The starting design is a 114-residue nanobody that rests all three of its binding loops on nucleoid-associated protein CMG00_01765, from a Marinimicrobia bacterium. No experiment stands behind the structures or binding outcomes here; all are predictions.

Target sequence: MFPKGGNMSKLLKQAQSMKNEMDKAKEELGNLEVETKSSSGMIIVVSNGHKEIKSIKIDKSLLEEDKDFIEDAIIVAINSSNKNVDLQVEKKMSSITGGIMPGIPGF

Starting nanobody: QVQLVESGGGLVQAEGSLRLSCLVSGDVSSLDLMGWYRQAPGKQREFVARIVGDTIIKYADSVRGRFTISKDNSKKTLYLQMGSLQPEDTAVYYCRLLQKDDYWGQGTQVTVSS

Modelled complex:
Amino acid sequence: MFPKGGNMSKLLKQAQSMKNEMDKAKEELGNLEVETKSSSGMIIVVSNGHKEIKSIKIDKSLLEEDKDFIEDAIIVAINSSNKNVDLQVEKKMSSITGGIMPGIPGF
Amino acid sequence: QVQLVESGGGLVQAEGSLRLSCLVSGDVSSLDLMGWYRQAPGKQREFVARIVGDTIIKYADSVRGRFTISKDNSKKTLYLQMGSLQPEDTAVYYCRLLQKDDYWGQGTQVTVSS
Repeated sequence: MFPKGGNMSKLLKQAQSMKNEMDKAKEELGNLEVETKSSSGMIIVVSNGHKEIKSIKIDKSLLEEDKDFIEDAIIVAINSSNKNVDLQVEKKMSSITGGIMPGIPGF
Repeated sequence: QVQLVESGGGLVQAEGSLRLSCLVSGDVSSLDLMGWYRQAPGKQREFVARIVGDTIIKYADSVRGRFTISKDNSKKTLYLQMGSLQPEDTAVYYCRLLQKDDYWGQGTQVTVSS
């Protein structure tokens, strides 16, 4: 059995509290809604903080293009959405840690 | 008001090269859907090349390996480097920007002599 001083016990409790806050924030990422407008709004992607795509809306004007063009535009929109989600997640997590652990994606 | 202005066309001998430029002016929200099209006399306008976003590039089979599309977002300029030109490449070349409105340039004539 390890002896415990008051400083060590307080440090462990602070570490556990921060872990709990980060775990809760990770679960809340599922409720974070990130909207990305690509190609001047002709493609709108809605994703959550876990990069689960909830919807893709495509303007009628884009549907007049051939299949390959539409597919390429969708790829760009999805990649843009993923980058925007990463930025929003980083912003949310940075506000919890006070900026101590910036740039930890997906965590 | 958005405008597209092509330049760099002209007369060139077969196997020659030209570089087309397309300057986008006005208040545009996106340069994601840009491309080059061409129309030869008596023919329908046809696809030549496109760049989607900054990374997806496609070419018509007839120009693949000879033409290179590129874009400079900071200059709002689309380029088409045309190499190994043949008489069949003779056409008016059009720059296109697709947003909610469909924007086309006035066209620039490319004439390839044999």

Residues are numbered sequentially along each chain, not by an antibody scheme. The binder's CDR1 lies against a target loop containing Ser39 and Ser40. CDR2 covers the target helix bearing Phe69, Asp72, Ile75 and Val76, where binder residues Arg50 and Lys58 both form salt bridges with Asp72. CDR3 reaches the target's Ser40, Gly41, Met42 and Phe69, and pairs its own Arg96 with target Glu65.

Each mutant makes one replacement in the best binder so far, called the template.

## Valine at position 56

Changing isoleucine 56 to valine renders the binder less sticky toward the target in the prediction. Ile56, in CDR2, lies against Asp72, Ile75 and Val76 of the target helix. Valine, one carbon shorter, only grazes the first two, and binder Val52 also loses contact with target Phe69. The likely cost is lost packing with no polar bond to make up for it.

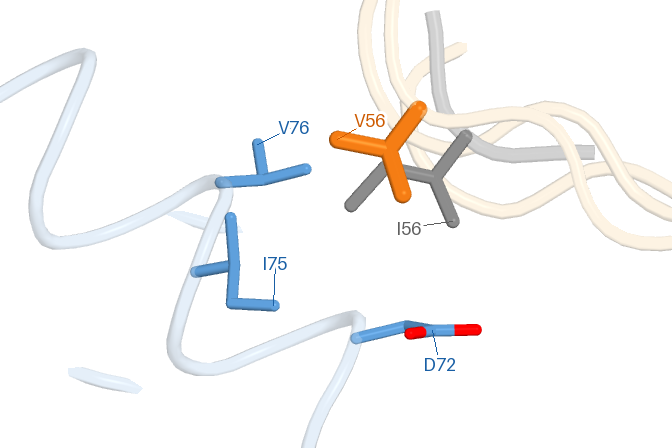
Isoleucine 56 to valine beside Asp72, Ile75 and Val76, with the old side chain gray, the new one orange and target residues blue. These views use one predicted model apiece and draw its polar contacts as dashes; the text follows the consensus of the predictions, so the two can differ.

## Histidine at position 100

According to the structural model, lysine 100 to histidine decreases binding. Lys100, in CDR3, rests against target Gly41. Histidine is shorter, stiffer and usually uncharged, but the mutant cannot be placed reliably on the target, so which difference matters is unclear.

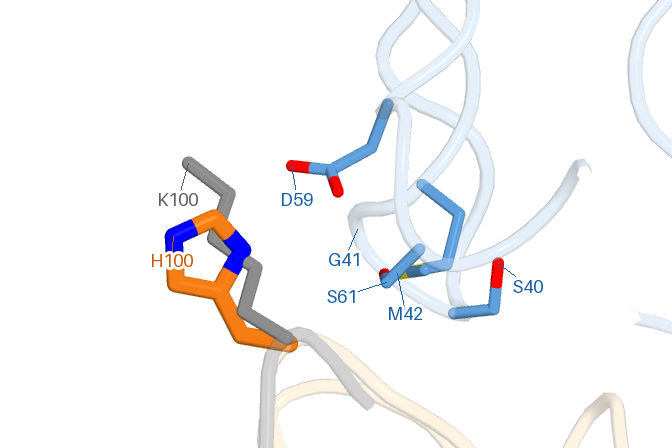
Lysine 100 to histidine, near target Ser40, Gly41, Met42 and Asp59.

## Phenylalanine at position 96

Relative to the template, arginine 96 to phenylalanine greatly weakens the predicted association. Arg96 forms a salt bridge with target Glu65, whereas an aromatic ring offers that carboxylate neither a positive charge nor a good hydrogen bond. The mutant has no dependable bound structure, so blaming the missing bridge is an inference.

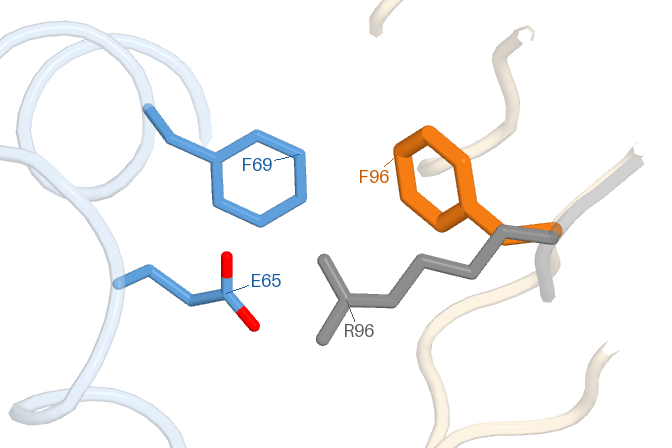
Arginine 96 to phenylalanine, with target Glu65 and Phe69.

## Asparagine at position 56

Consider isoleucine 56 to asparagine: predicted affinity stays about level, and the template is kept. Asparagine gives up the packing on target Ile75 and Val76 but stays against Asp72 and hydrogen-bonds to it. The binder's Arg50 and Lys58 move their salt bridges from Asp72 to target Asp66 and Asp68, respectively. New polar contacts seem to offset the lost hydrophobic ones, an option that valine's side chain lacks.

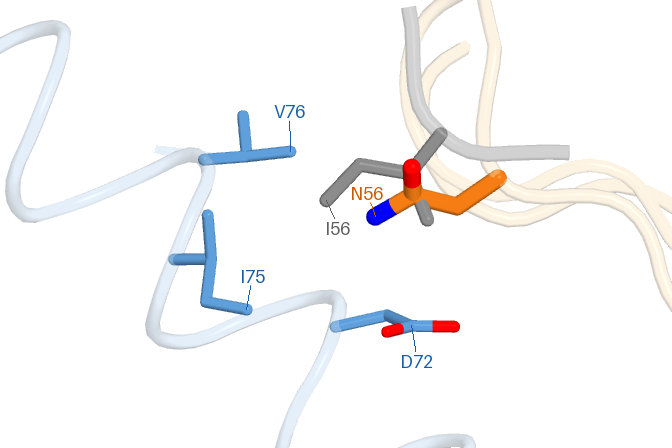
Isoleucine 56 to asparagine, beside target Asp72, Ile75 and Val76.

## Asparagine at position 30

Changing serine 30 to asparagine is predicted to make the binder less sticky. This small CDR1 residue fits against Ser39 and Ser40 of the target loop. A bulkier amide may be hard to accommodate there, though the mutant's placement is too uncertain to confirm it.

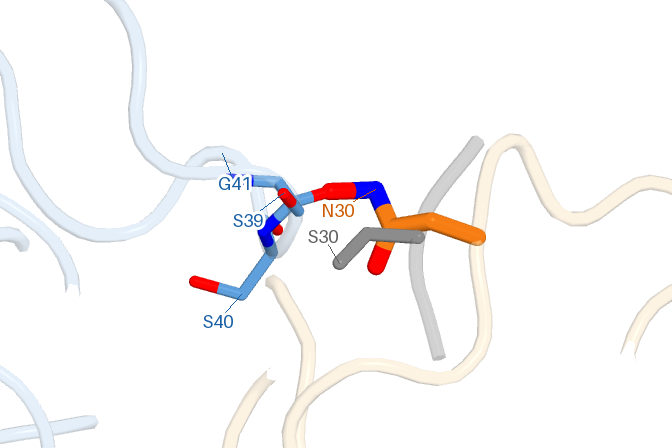
Serine 30 to asparagine, next to target Ser39, Ser40 and Gly41.

## Isoleucine at position 33

In the model, leucine 33 to isoleucine decreases binding. Leu33 touches both Ser39 in the target loop and Phe69 in the helix. Isoleucine is equally large and similarly greasy but branches closer to the backbone, which suggests that shape matters here. No trustworthy complex emerges to show how.

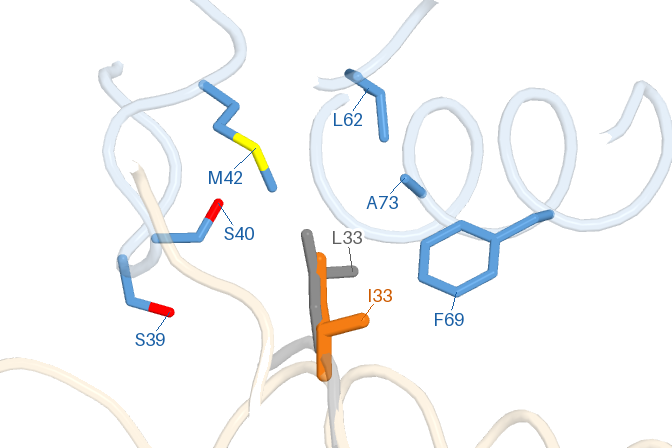
Leucine 33 to isoleucine, among target Ser39, Met42, Phe69 and Ala73.

## Arginine at position 53

Compared with the template, glycine 53 to arginine sharply weakens the computed association. Gly53, in CDR2, has no side chain and only brushes target Val76. A long, charged side chain may crowd the helix or strain the binder's loop, but the model cannot settle how this mutant sits.

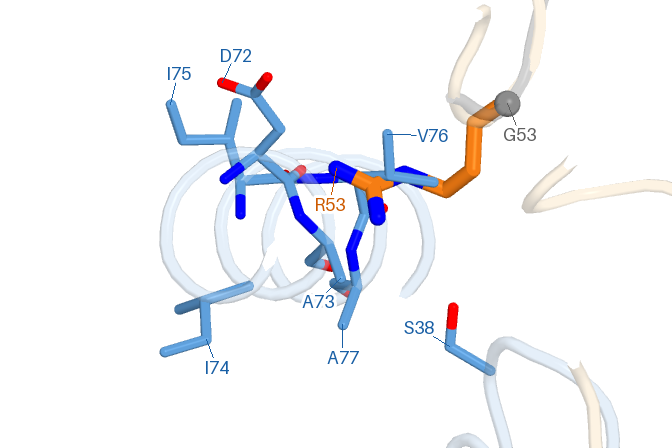
Glycine 53 to arginine, laid onto the template's pose near target Asp72, Ala73 and Val76.

## Threonine at position 100

Take lysine 100 to threonine: predicted affinity is lowered. In place of lysine's contact with target Gly41, the new residue uses its backbone to hydrogen-bond with target Ser39 and Ser40. Elsewhere, binder Asp32 gains contact with target Val76, but the binder's Leu33, Arg50 and Val52 each lose an interaction. Extra hydrogen bonds at one spot evidently need not improve the whole interface.

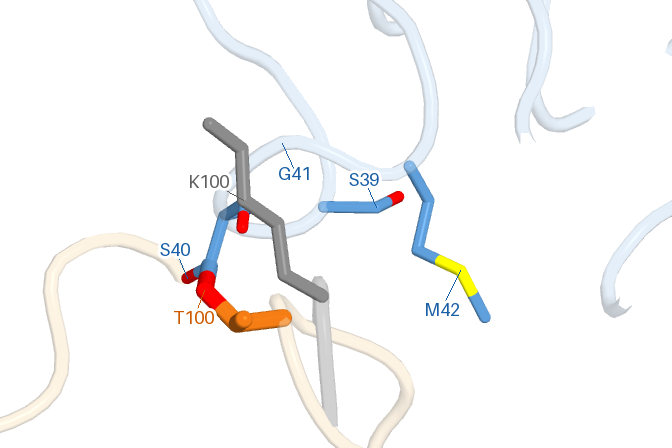
Lysine 100 to threonine by target Ser39, Ser40 and Gly41, with the old binder laid onto the new pose.

## Arginine at position 58

Changing lysine 58 to arginine renders the modelled binder stickier. Both side chains form a salt bridge with target Asp72, but arginine's flat guanidinium group can meet a carboxylate with paired hydrogen bonds, which may suit this site better. Binder Ser30 gains a backbone hydrogen bond to target Ser40, and binder Lys100 now reaches target Met42 and Asp59, although binder Arg50 loses its bond to the backbone of target Asp68. This mutant becomes the template.

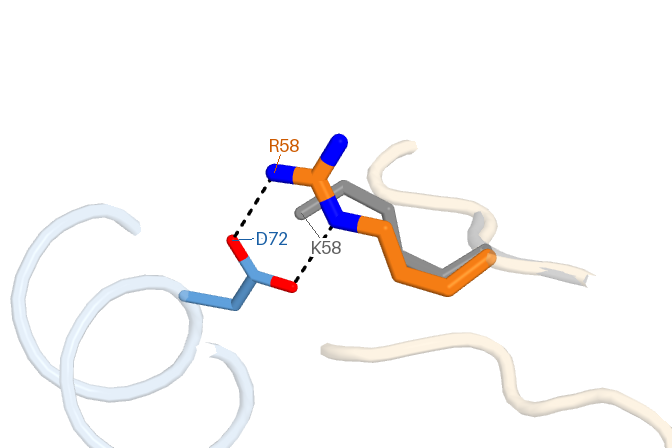
Lysine 58 to arginine, facing target Asp72.

## Histidine at position 100, alongside Arg58

According to the model, lysine 100 to histidine greatly decreases binding on the new template. Lysine's packing on target Met42 and Asp59 gives way to backbone hydrogen bonds with target Ser40, while the binder's Ser29 and Ser30 lose their own bonds to that serine. Binder Asp102 also ends up near target Glu65, where the negative charges probably repel.

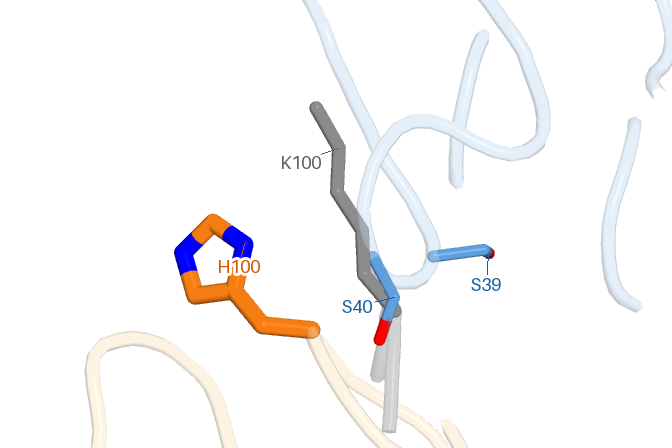
Lysine 100 to histidine by target Ser39 and Ser40, with the old binder laid onto the new pose.

## Alanine at position 52

Relative to the template, valine 52 to alanine leaves the predicted association about the same and is not carried forward. Val52 touches target Phe69, Asp72 and Ala73, while alanine reaches only Asp72. Binder Leu33 picks up the Ala73 contact, perhaps compensating, even as other CDR1 contacts with the target loop fall away. Valine appears to add little here overall.

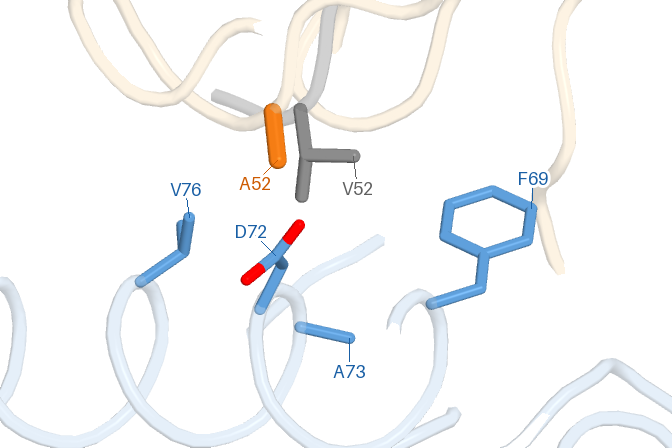
Valine 52 to alanine, with target Phe69, Asp72, Ala73 and Val76.

## Tyrosine at position 32

Consider aspartate 32 to tyrosine: expected affinity falls steeply. In the template, Asp32 hydrogen-bonds to both the backbone and the side chain of target Ser39. A large phenol ring is unlikely to reproduce that compact arrangement, though there is no reliable structure of the mutant complex to check.

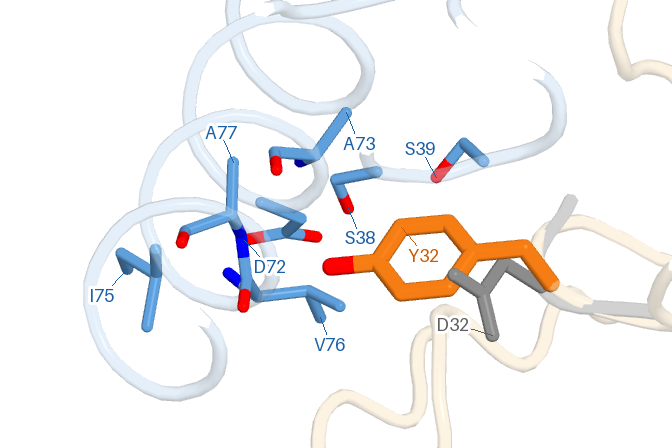
Aspartate 32 to tyrosine, laid onto the template's pose near target Ser38, Ser39 and Val76.

## Phenylalanine at position 52

Changing valine 52 to phenylalanine makes the binder stickier in the prediction. The ring meets the same target residues as valine, Phe69, Asp72 and Ala73, but plausibly covers them more fully and gives Phe69 an aromatic partner. CDR1 contacts shift too: Ser30 leaves the target loop, while Asp32 and Leu33 gain target Val76 and Ala73, respectively. Phe52 joins Arg58 in the template.

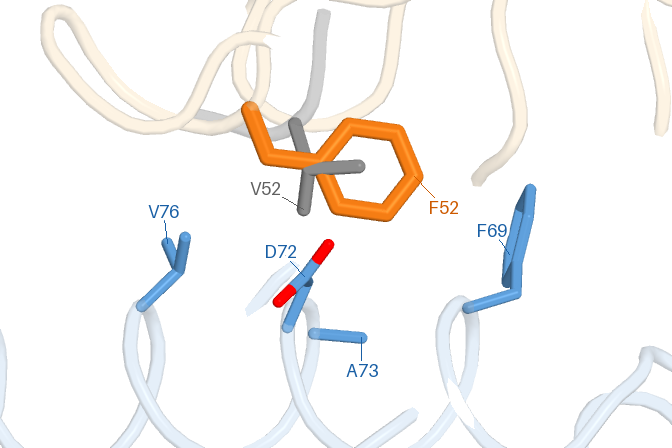
Valine 52 to phenylalanine, against target Phe69, Asp72, Ala73 and Val76.

## Lysine at position 98

In the structural model, leucine 98 to lysine leaves binding essentially unaffected. Lysine keeps leucine's contacts with target Met42 and Phe69, presumably through its hydrocarbon stem, and adds a hydrogen bond to the backbone of target Ser61. Binder Lys100, however, loses its salt bridge with target Asp59 and its hold on Ser40 and Gly41. Gains and losses seem to cancel, and Leu98 stays.

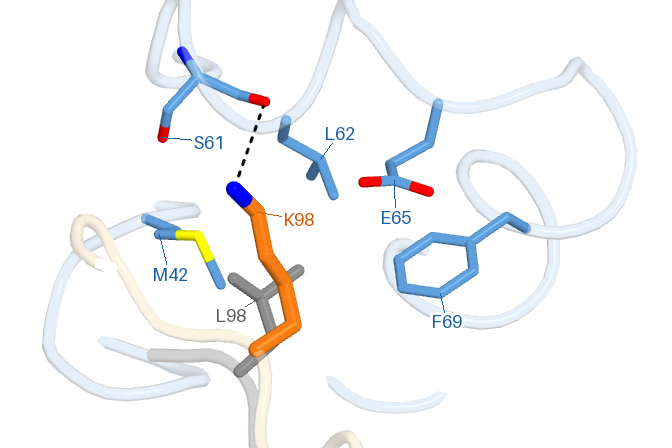
Leucine 98 to lysine, among target Met42, Ser61, Glu65 and Phe69.

## Leucine at position 50

Against the template, arginine 50 to leucine severely weakens the predicted association. Arg50 does two jobs, leaning on target Phe69 and forming a salt bridge with Asp72. Leucine could at best do the first. The lost charge is a reasonable suspect, although the mutant finds no well-defined position on the target.

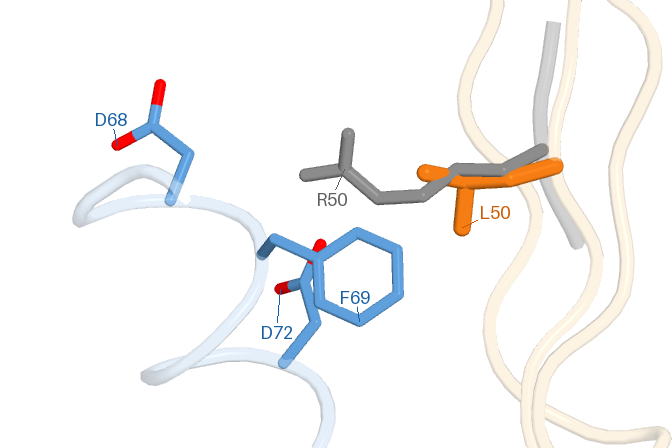
Arginine 50 to leucine, beside target Asp68, Phe69 and Asp72.

## Lysine at position 33

Take leucine 33 to lysine: computed affinity is much lower. Leu33 now sits against target Ala73, a nonpolar spot where a charged amine would probably shed water without finding a partner. The mutant's contacts are unresolved, but together with the isoleucine result this suggests a need for both leucine's shape and its hydrophobicity.

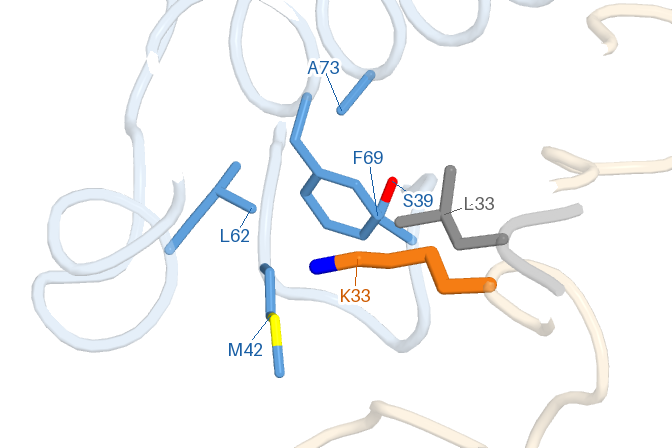
Leucine 33 to lysine, near target Met42, Leu62, Phe69 and Ala73.

## Leucine at position 52

Changing phenylalanine 52 to leucine is predicted to render the binder far less sticky. Leucine still touches target Phe69 and Asp72 but no longer Ala73, and binder Lys100 loses contact with target Ser40. This fits a benefit from the broad aromatic ring. The contacts do not fully explain the size of the drop, since alanine also misses Ala73 yet roughly matches valine.

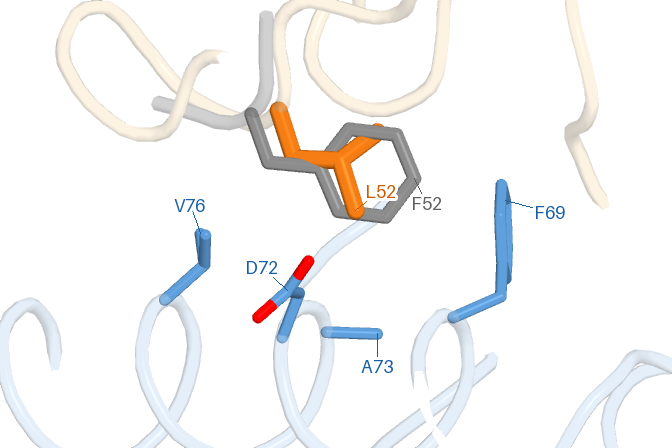
Phenylalanine 52 to leucine, with target Phe69, Asp72, Ala73 and Val76.

## Lysine at position 53

According to the model, glycine 53 to lysine decreases binding. Where glycine hardly reaches the target, lysine lies against Val76 and hydrogen-bonds to Ser80. Yet the binder's Asp32 and Leu33 lose their contacts with target Val76 and Ala73, and its Gln99 loses a hydrogen bond to target Ser40. As may happen with arginine, a long side chain here seems to disturb more than it adds.

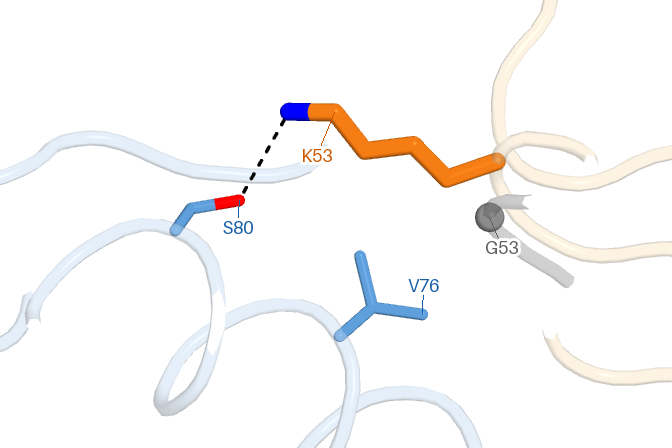
Glycine 53 to lysine, next to target Val76 and Ser80.

## Lysine at position 96

Relative to the template, arginine 96 to lysine greatly weakens the modelled association. The salt bridge with target Glu65 survives, but binder Lys100 loses its packing on target Ser40, Gly41 and Asp59. Positive charge alone is apparently insufficient. Arginine's reach and hydrogen-bonding geometry, absent from both lysine and phenylalanine, may help position CDR3.

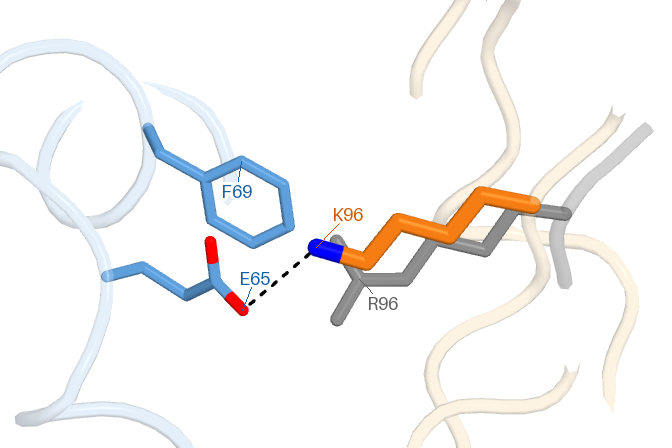
Arginine 96 to lysine, with target Glu65 and Phe69.

## The final design and what the target wants

The best design carries two replacements, lysine 58 to arginine and valine 52 to phenylalanine. It is predicted to bind far better than the starting nanobody, with moderate confidence in the modelled interface.

Final sequence: QVQLVESGGGLVQAEGSLRLSCLVSGDVSSLDLMGWYRQAPGKQREFVARIFGDTIIRYADSVRGRFTISKDNSKKTLYLQMGSLQPEDTAVYYCRLLQKDDYWGQGTQVTVSS

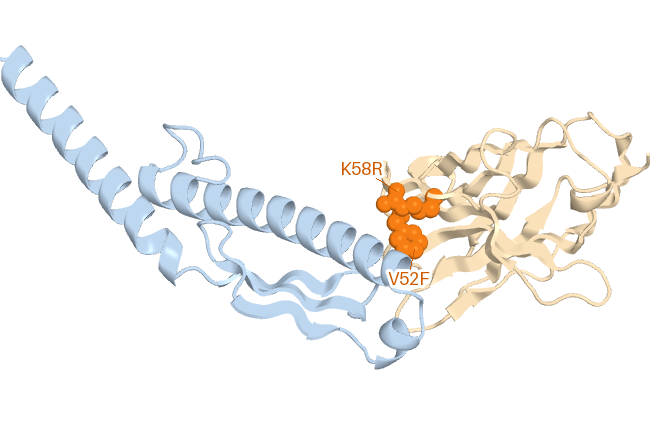
The final complex, with the target pale blue, the binder pale orange and the replaced side chains, Phe52 and Arg58, as orange spheres.

The predictions favor arginines facing the target's acidic residues: binder Arg50 and Arg58 on Asp72, and Arg96 on Glu65. Lysine is the poorer choice at both 58 and 96. They also favor nonpolar cover for the target helix, with an aromatic ring at binder position 52 over Phe69 and Ala73, and leucine at 33 against Ala73. Around the target loop, binder Ser29 and Gln99 hydrogen-bond to Ser40, while lysine at 100 lies along the loop and pairs with target Asp59.

Binder positions 56 and 98 look more tolerant, accepting asparagine and lysine, respectively, each with a new hydrogen bond, though valine at 56 falls short. The predictions argue against enlarging the binder's Ser30, Asp32 or Gly53, putting a charge at 33, removing the charge at 50, or using histidine or threonine at 100. Even conservative replacements can cost predicted affinity, so any new contact has to be weighed against what shifts elsewhere in the interface.